User: Which surface does this minibinder cover on its target, an MmcQ/YjbR family DNA-binding protein from Pandoraea?

Target: MPSTIRNSLVWVFDAFEHDESYLRKRMFGAEAAYVNGRQCLAVIDRDAPWDGLLVCTSHEHHASLMAEMPVLRPHPVLGKWLYMPQSEDTFEAVASRLTALVLAGDPRIGIEPKPRKPRKAANERVRRG

Starting binder: HLSEKELDKLFDKVIDRIDREAENDEDAGERFERSAKKFKKLGVSEKMRMKFFSKFMKKFFNQ

Modelled complex:
């Protein structure tokens, strides 16, 4: 019997444990997985809509991913991400399918993260103008 | 007691301050959690506290 439920969804990333490019980052109560330098999936264990699995993707891939996995839906706050609450009956099966797609290099999943703030070099154009 | 509109503006101000002052993502998360605890002690509803979290995540996670 589990005695604590603190992001009980990290098991989703067990599929990545033997991939040498896999990194996991704790982010604000979520756990995010990076494979080959791309942010691919995140799991979070709060209240809806922050309770389940988030798929890092772009709007152009929503239709095809949702056609293959109809339980996925655009996240109501992070609109580029797809989302599946952990209460879905097929959660485990769909989570396993998503990790398999990531390991296979599916181009629809994973975005190279960009710096959150402008750096000194990025602001040099403002100084010239 | 602040209205939901006033809380919404306050949430934006707090999140902007975290963005300016935090050294990294871990520090930003710690600053967010301290603020969230203060709002809970002040009686801010669960609905509004979830809105605060969602605004924070939109700012810091969706990159």
């Amino acid at each position: 019997m589990p005695s604590t439920i603190r992001n009980s969804l990290v098991w989703v990333f067990d599929a990545f444990e033997h991939d040498e490019s896999y990194l996991r980052k704790r982010m604000f109560g979520a756990e995010a997985a990076y494979v080959n330098g791309r942010q691919c999936l995140a799991v979070i264990d709060r209240d809806a809509p922050w309770d389940g699995l988030l798929v890092c993707t772009s709007h152009e891939h929503h239709a095809s991913l949702m056609a293959e996995m109809p339980v996925l839906r655009p996240h109501p706050v992070l609109g580029k991400w797809l989302y599946m609450p952990q209460s879905e009956d097929t959660f485990e099966a769909v989570a396993s399918r998503l990790t398999a797609l990531v390991l296979a290099g599916d181009p629809r999943i994973g975005i190279e993260p960009k710096p959150r703030k402008p750096r000194k070099a990025a602001n040099e154009r403002v100084r010239r103008g | 007691h602040l209205s939901e509109k006033e809380l919404d503006k306050l949430f934006d101000k707090v999140i902007d301050r975290i963005d300016r002052e935090a050294e990294n993502d871990e520090d930003a998360g710690e600053r967010f959690e301290r603020s969230a605890k203060k709002f809970k002690k002040l009686g801010v509803s669960e609905k509004m506290r979830m809105k605060f979290f969602s605004k924070f995540m939109k700012k810091f996670f969706n990159q």

Expert: It covers a patch made mostly of loops, with hydrophobic side chains bordered by charged ones. All structures and binding effects here are computed rather than measured, so they may be mistaken.

The binder's third helix lies against the target's Met27, Phe28, Ile44, Trp50, Val77, Leu78 and Trp81. From its second helix, Asp25 forms salt bridges with target Lys25 and Arg116, and Glu33 pairs with target Arg46. Each candidate is made from the template, the best design so far, and compared with it.

User: What does M57Q do? Binder Met57, in the third helix, rests against target Trp50.

Expert: The candidate is level with the template by the score, so Met57 stays. Glutamine still touches Trp50 and hydrogen bonds to the backbone of target Phe28, while binder Met50 loses contact with Trp50. The new bond may just offset the cost of putting an amide in hydrophobic surroundings.

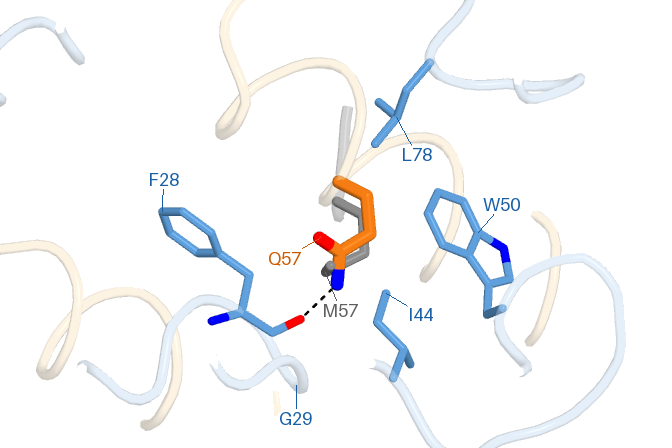
M57Q is shown near target Phe28, Trp50 and Leu78, with the old side chain gray, the new one orange and target residues blue. Here and below, any dashes link polar atoms that lie close in one sampled model; only those that persist from model to model count as bonds in the text.

User: And M57L, at the same position?

Expert: That gives a poorer predicted binder. Leucine touches target Phe28, Trp50 and Leu78, so lost contact is not the explanation. Its branched shape may fit less comfortably than the longer, more flexible methionine or glutamine.

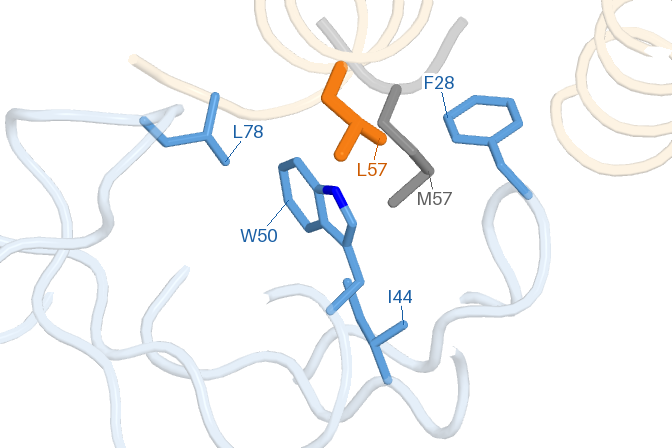
M57L is shown among target Phe28, Ile44, Trp50 and Leu78.

User: Binder Lys59, also in the third helix, only grazes target Arg116. What about K59P?

Expert: Predicted binding is about the same, and the template stands. Proline makes no lasting target contact. Binder Phe61 and Gln63 gain contacts with target Leu54 and Leu78 respectively, while binder Asp25 loses its bridge to target Lys25. Proline usually disrupts helices, but may be tolerated this near the chain's end.

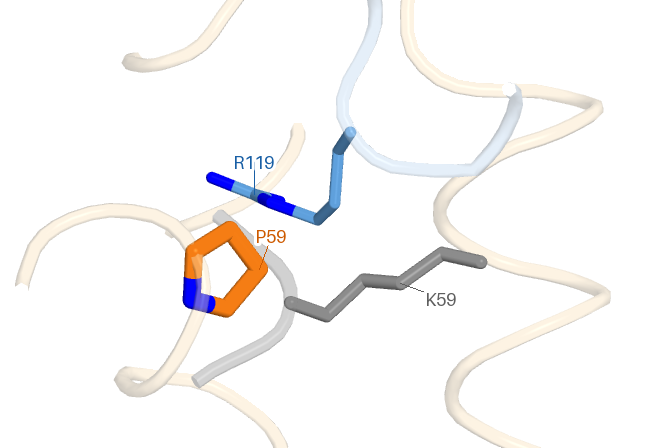
K59P is shown near target Arg119, with the old binder laid onto the new pose.

User: How does D19K/F53W fare? Binder Asp19, in the first helix, brushes target Arg116 and Lys117, while Phe53, in the third, sits against target Ile44, Arg46 and Trp50.

Expert: It is inferior by the score and is dropped. Its placement on the target is too uncertain to describe contacts. Tryptophan could crowd the site, or lysine could repel the basic residues nearby, but the two effects cannot be separated.

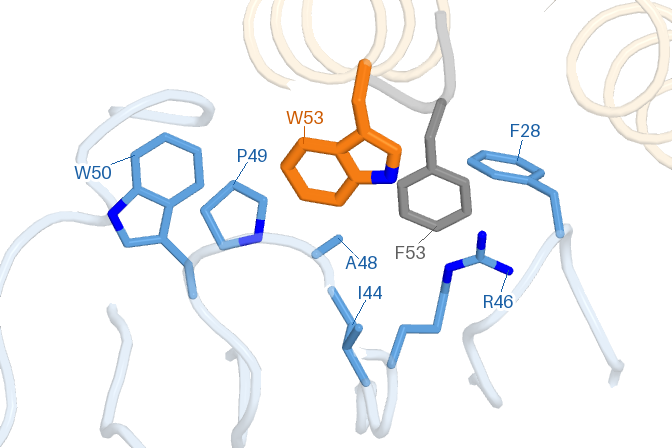
F53W is shown with target Phe28, Ile44, Arg46 and Trp50.

User: What about Q63G? The binder's terminal Gln63 lightly touches target Lys114 and Arg116.

Expert: The score hardly moves, and glutamine stays. Glycine makes only glancing contact with target Lys80 and Lys114, which suggests that this loop position contributes little in the current template.

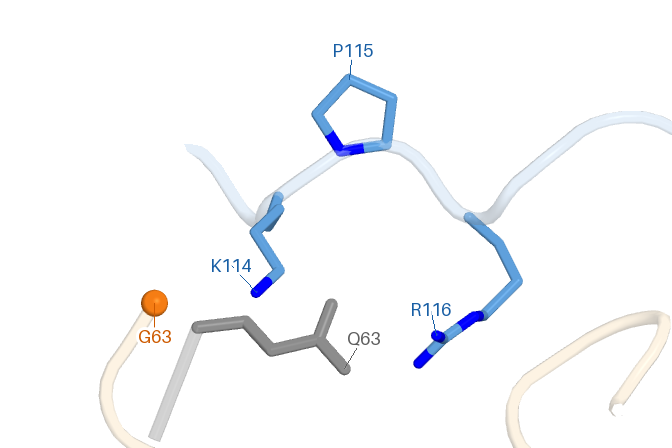
Q63G is shown beside target Lys114, Pro115 and Arg116.

User: Binder Lys58 leans from the third helix onto target Val77. What happens with K58H?

Expert: The result is a comparable predicted binder, so the template is unchanged. Histidine reaches target Val77 and Leu78. Binder Phe61 trades target Met27 for Ala30, and binder Met50 leaves target Trp50, so gains and losses may cancel.

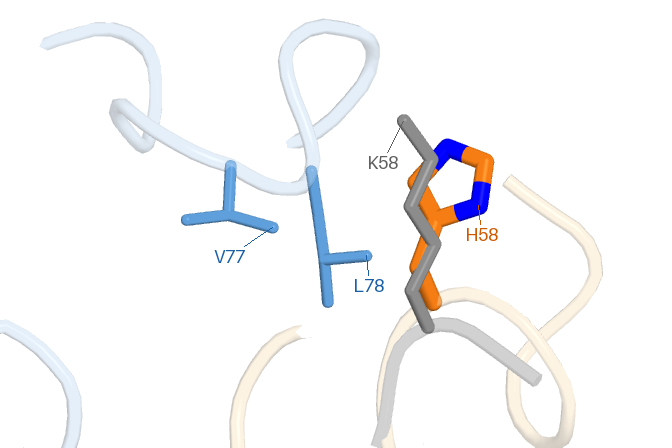
K58H is shown against target Val77 and Leu78.

User: And F60L? Binder Phe60, late in the third helix, lies against target Arg116.

Expert: It ties with the template by the score and is not adopted. Leucine touches target Met27 instead. Among other adjustments, binder Asp19 gains a salt bridge to target Lys117 and binder Met50 loses target Trp50. The aromatic ring seems dispensable.

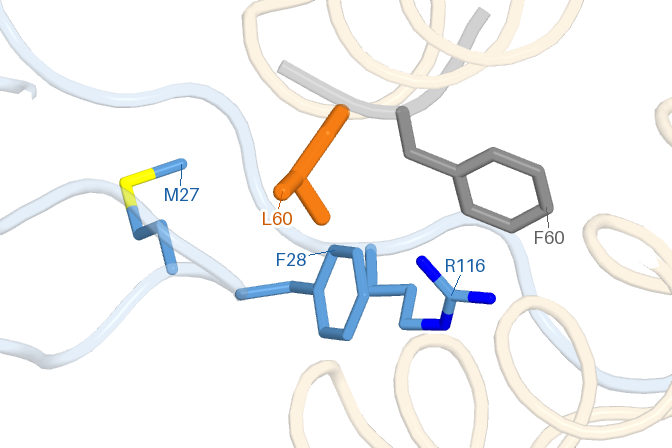
F60L is shown with target Met27, Phe28 and Arg116.

User: What if that phenylalanine becomes histidine, F60H?

Expert: Predicted binding again stays much the same. The binder shifts on the target, with histidine against target Phe28 and binder Gln63 against target Leu78. A more polar ring can apparently be accommodated.

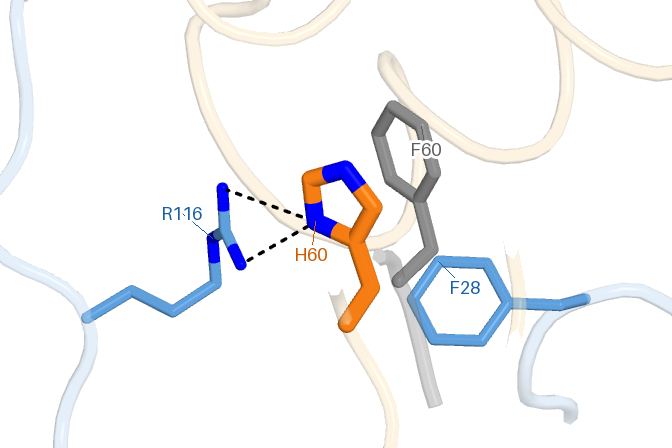
F60H is shown near target Phe28 and Arg116.

User: Back at binder Lys58, which contacts target Val77, what does K58V do?

Expert: It is neither superior nor inferior by the score. Valine only skims target Val77 and Leu78, and binder Asp25 loses its bridge to target Lys25. Neither that bridge nor close packing at position 58 appears essential.

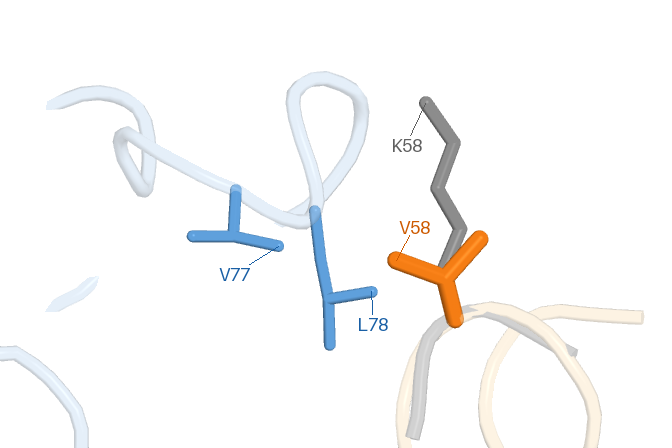
K58V is shown beside target Val77 and Leu78.

User: How about F60W, enlarging the ring that meets target Arg116?

Expert: This is an equivalent predicted binder. Tryptophan lies against Arg116 as phenylalanine does, so the extra bulk seems to find nothing new to hold.

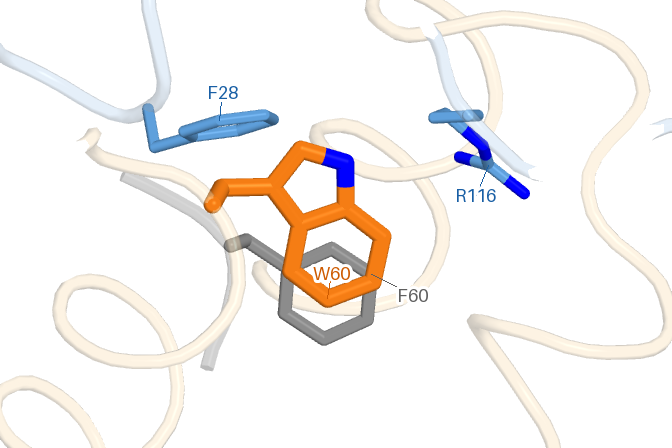
F60W is shown with target Phe28 and Arg116.

User: What about R20D/E33W? Binder Arg20, in the first helix, has no stable target contact, and Glu33, in the second, pairs with target Arg46.

Expert: This candidate is far inferior by the score and is discarded. No reliable bound arrangement emerges. Replacing a salt bridge partner with a bulky ring is a plausible cause, though the charge reversal at position 20 could also unsettle the binder.

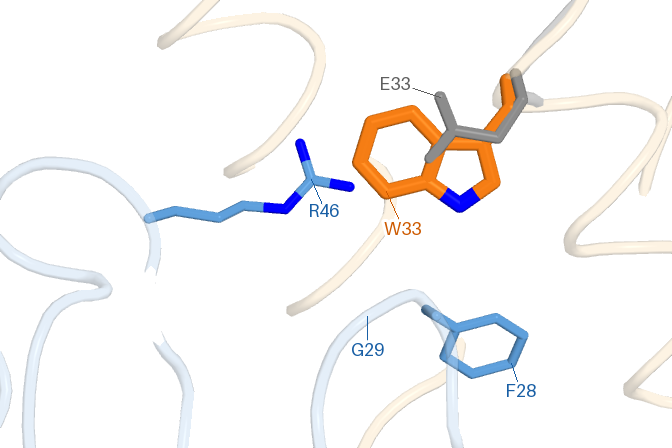
E33W is shown near target Phe28, Gly29 and Arg46, with the variant laid onto the earlier design's pose.

User: And F60T, putting a small polar residue in place of the ring against target Arg116?

Expert: The score shows no real difference, so Phe60 remains. Threonine touches target Met27, and binder Gln63 reaches target Leu78. Position 60 looks permissive of both size and polarity.

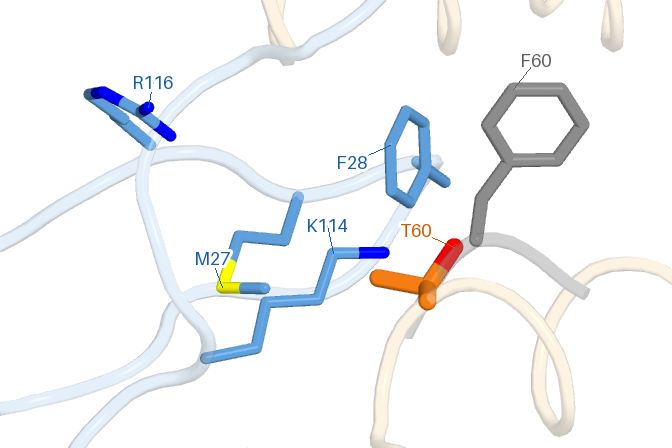
F60T is shown among target Met27, Phe28, Lys114 and Arg116.

User: Binder Ser54, in the third helix, hydrogen bonds to target Trp50 and touches both it and Val77. What does S54E do?

Expert: It roughly matches the template as a predicted binder, and serine stays. Glutamate preserves the bond and the packing, probably because its oxygens can also accept a hydrogen bond from the tryptophan ring.

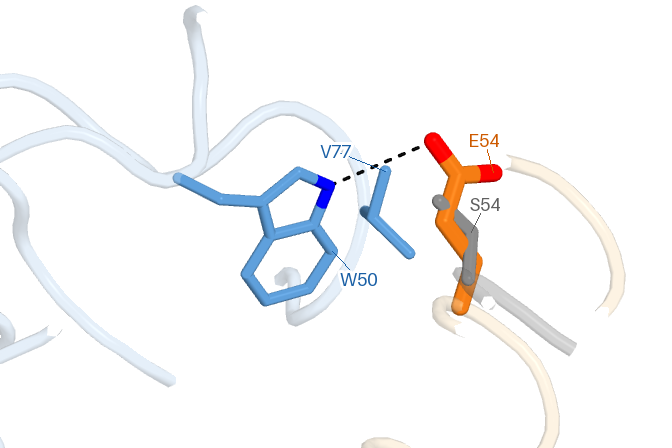
S54E is shown against target Trp50 and Val77.

User: What about E46R? Binder Glu46, early in the third helix, makes no consistent contact with the target.

Expert: The candidate is superior by the score and becomes the template. The binder's new Arg46 forms a salt bridge with target Asp47. Reversing the charge likely turns a mild repulsion into an attraction at the edge of the interface.

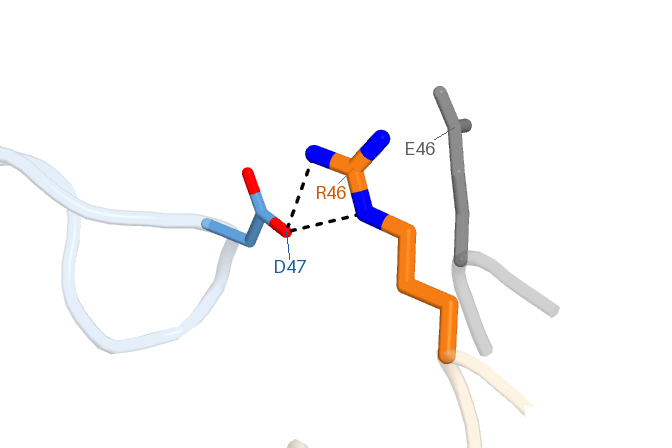
E46R is shown with target Asp47.

User: On that template, what does S54R do to the serine that bonds to target Trp50 and touches Val77?

Expert: It makes a poorer predicted binder, so Ser54 is kept. Arginine retains only the Val77 contact, and binder Phe53 comes away from target Ile44. Unlike serine and glutamate, its side chain cannot accept a hydrogen bond, which may explain the loss of Trp50.

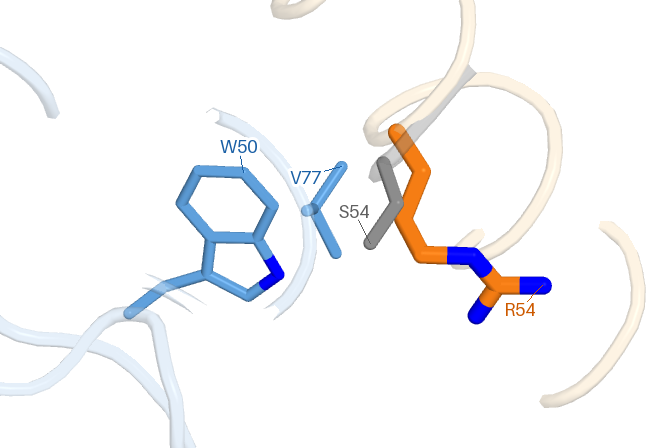
S54R is shown near target Trp50 and Val77.

User: Binder Met50, in the third helix, now rests on target Asp47. How does M50N fare?

Expert: It yields a better predicted binder and joins E46R in the template. Asparagine hydrogen bonds to the backbone of target Ala48. A short polar side chain probably suits this loop's exposed backbone better than a greasy one.

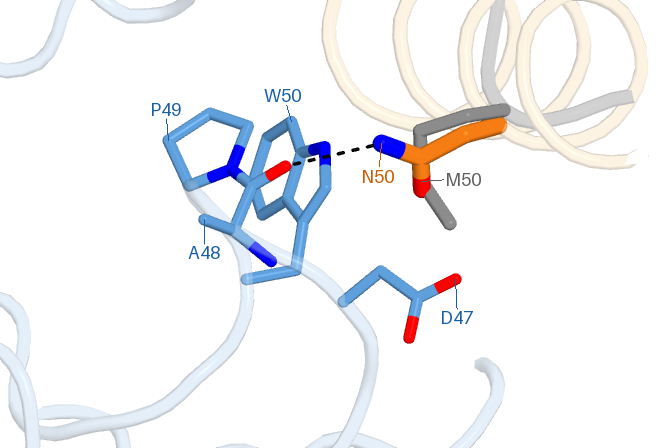
M50N is shown beside target Asp47, Ala48, Pro49 and Trp50.

User: What about G29E/F53Y? Binder Gly29, in the second helix, just grazes target Phe28, and binder Phe53 contacts target Ile44, Arg46 and Trp50.

Expert: By the score this pair is superior, and both mutations are carried forward. Glu29 forms a salt bridge with target Arg26. Both new side chains lie against target Phe28 and hydrogen bond to its backbone, and Tyr53 keeps target Arg46 and Trp50 but not Ile44. The binder also shifts, its Asn62 leaving target Leu78 to bond with target Gln39 and, through a backbone hydrogen bond, Trp81. The added polar pairing plausibly helps, but neither mutation can be credited alone.

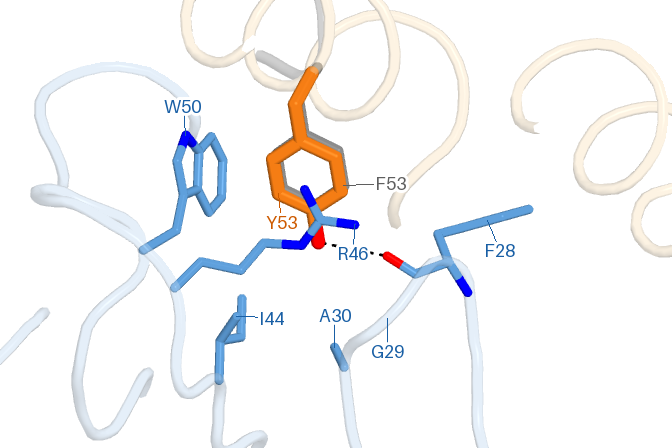
F53Y is shown among target Phe28, Ile44, Arg46 and Trp50.

User: And E21N/N62H? Binder Glu21, in the first helix, has no persistent target contact, while Asn62, in the tail, makes those bonds to target Gln39 and Trp81.

Expert: Predicted binding is essentially unchanged, and the template stays. Neither new residue holds on to the target. The Asn62 bonds vanish without evident cost, so they probably matter little.

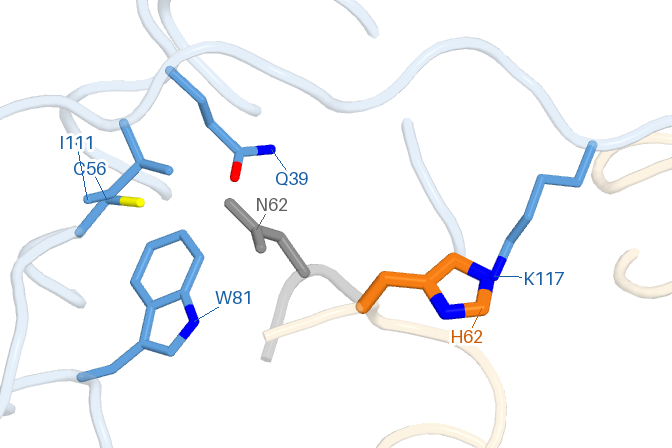
N62H is shown with target Gln39, Trp81 and nearby residues.

User: What does F60M/F61L do? In the third helix, binder Phe60 now touches target Phe28 and Arg116, and Phe61 sits among target Met27, Phe28, Leu78 and Trp81.

Expert: The candidate is a better predicted binder and takes over as the template. Met60 touches Phe28, and Leu61 keeps the partners of Phe61. Binder Tyr53 reaches target Ile44, and binder Gln63 bonds to the backbone of target Gly79 and Lys80. The binder loses its Asn62 bonds and the bond from Glu29 to target Phe28. Smaller hydrophobic side chains may let the helix settle more comfortably, though their separate contributions are unknown.

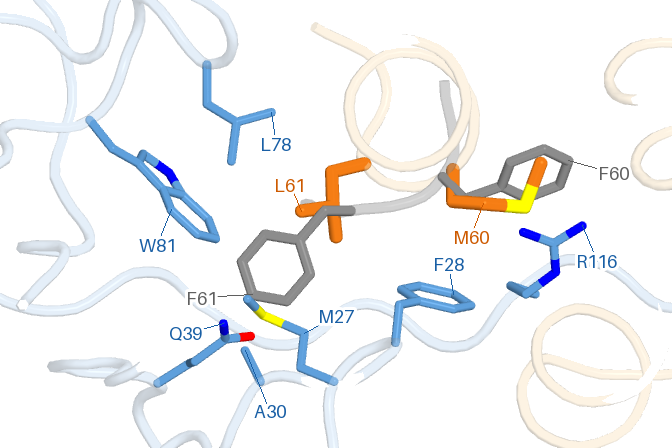
F60M/F61L is shown with target Met27, Phe28, Leu78, Trp81 and Arg116.

User: Which design comes out best overall?

Expert: The one carrying G29E/E46R/M50N/F53Y/F60M/F61L. It is a far better predicted binder than the starting design, and its interface is modelled with confidence.

Final binder: HLSEKELDKLFDKVIDRIDREAENDEDAEERFERSAKKFKKLGVSRKMRNKFYSKFMKKMLNQ

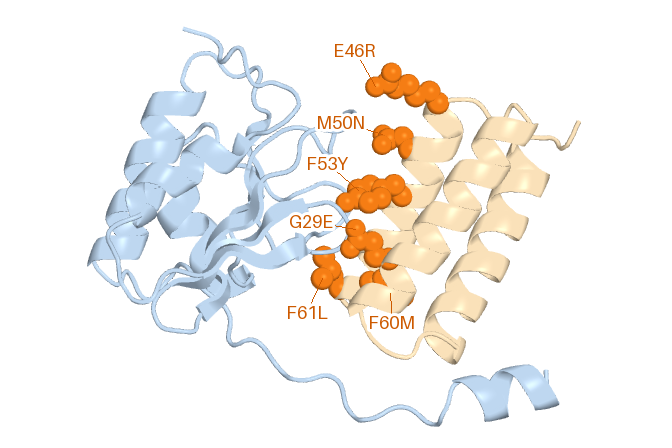
The final complex is shown with the target pale blue, the binder pale orange and the side chains that differ from the start as orange spheres.

User: What does this target want from a binder?

Expert: The predictions favor a helix with a hydrophobic face of well-fitted side chains. Binder Tyr53 covers target Ile44, Arg46 and Trp50 while bonding to the Phe28 backbone. Binder Phe56, Met57 and Met60 gather around target Phe28, and binder Leu61 also reaches target Met27, Leu78 and Trp81.

Around that face, they favor matched polar partners: a hydrogen bond acceptor at binder position 54 for target Trp50, asparagine at 50 for the target Ala48 backbone, and arginine at 46 for target Asp47. Acidic residues meet the target's arginines, with binder Glu29 at Arg26, Glu33 at Arg46, and Asp19 and Asp25 at Arg116.

Binder positions 58, 59, 60 and 63 tolerate the single mutations tried. The predictions disfavor leucine at 57 and arginine at 54, along with D19K/F53W and especially R20D/E33W, pairs that each introduce a tryptophan and remove an acidic residue near the target's basic rim.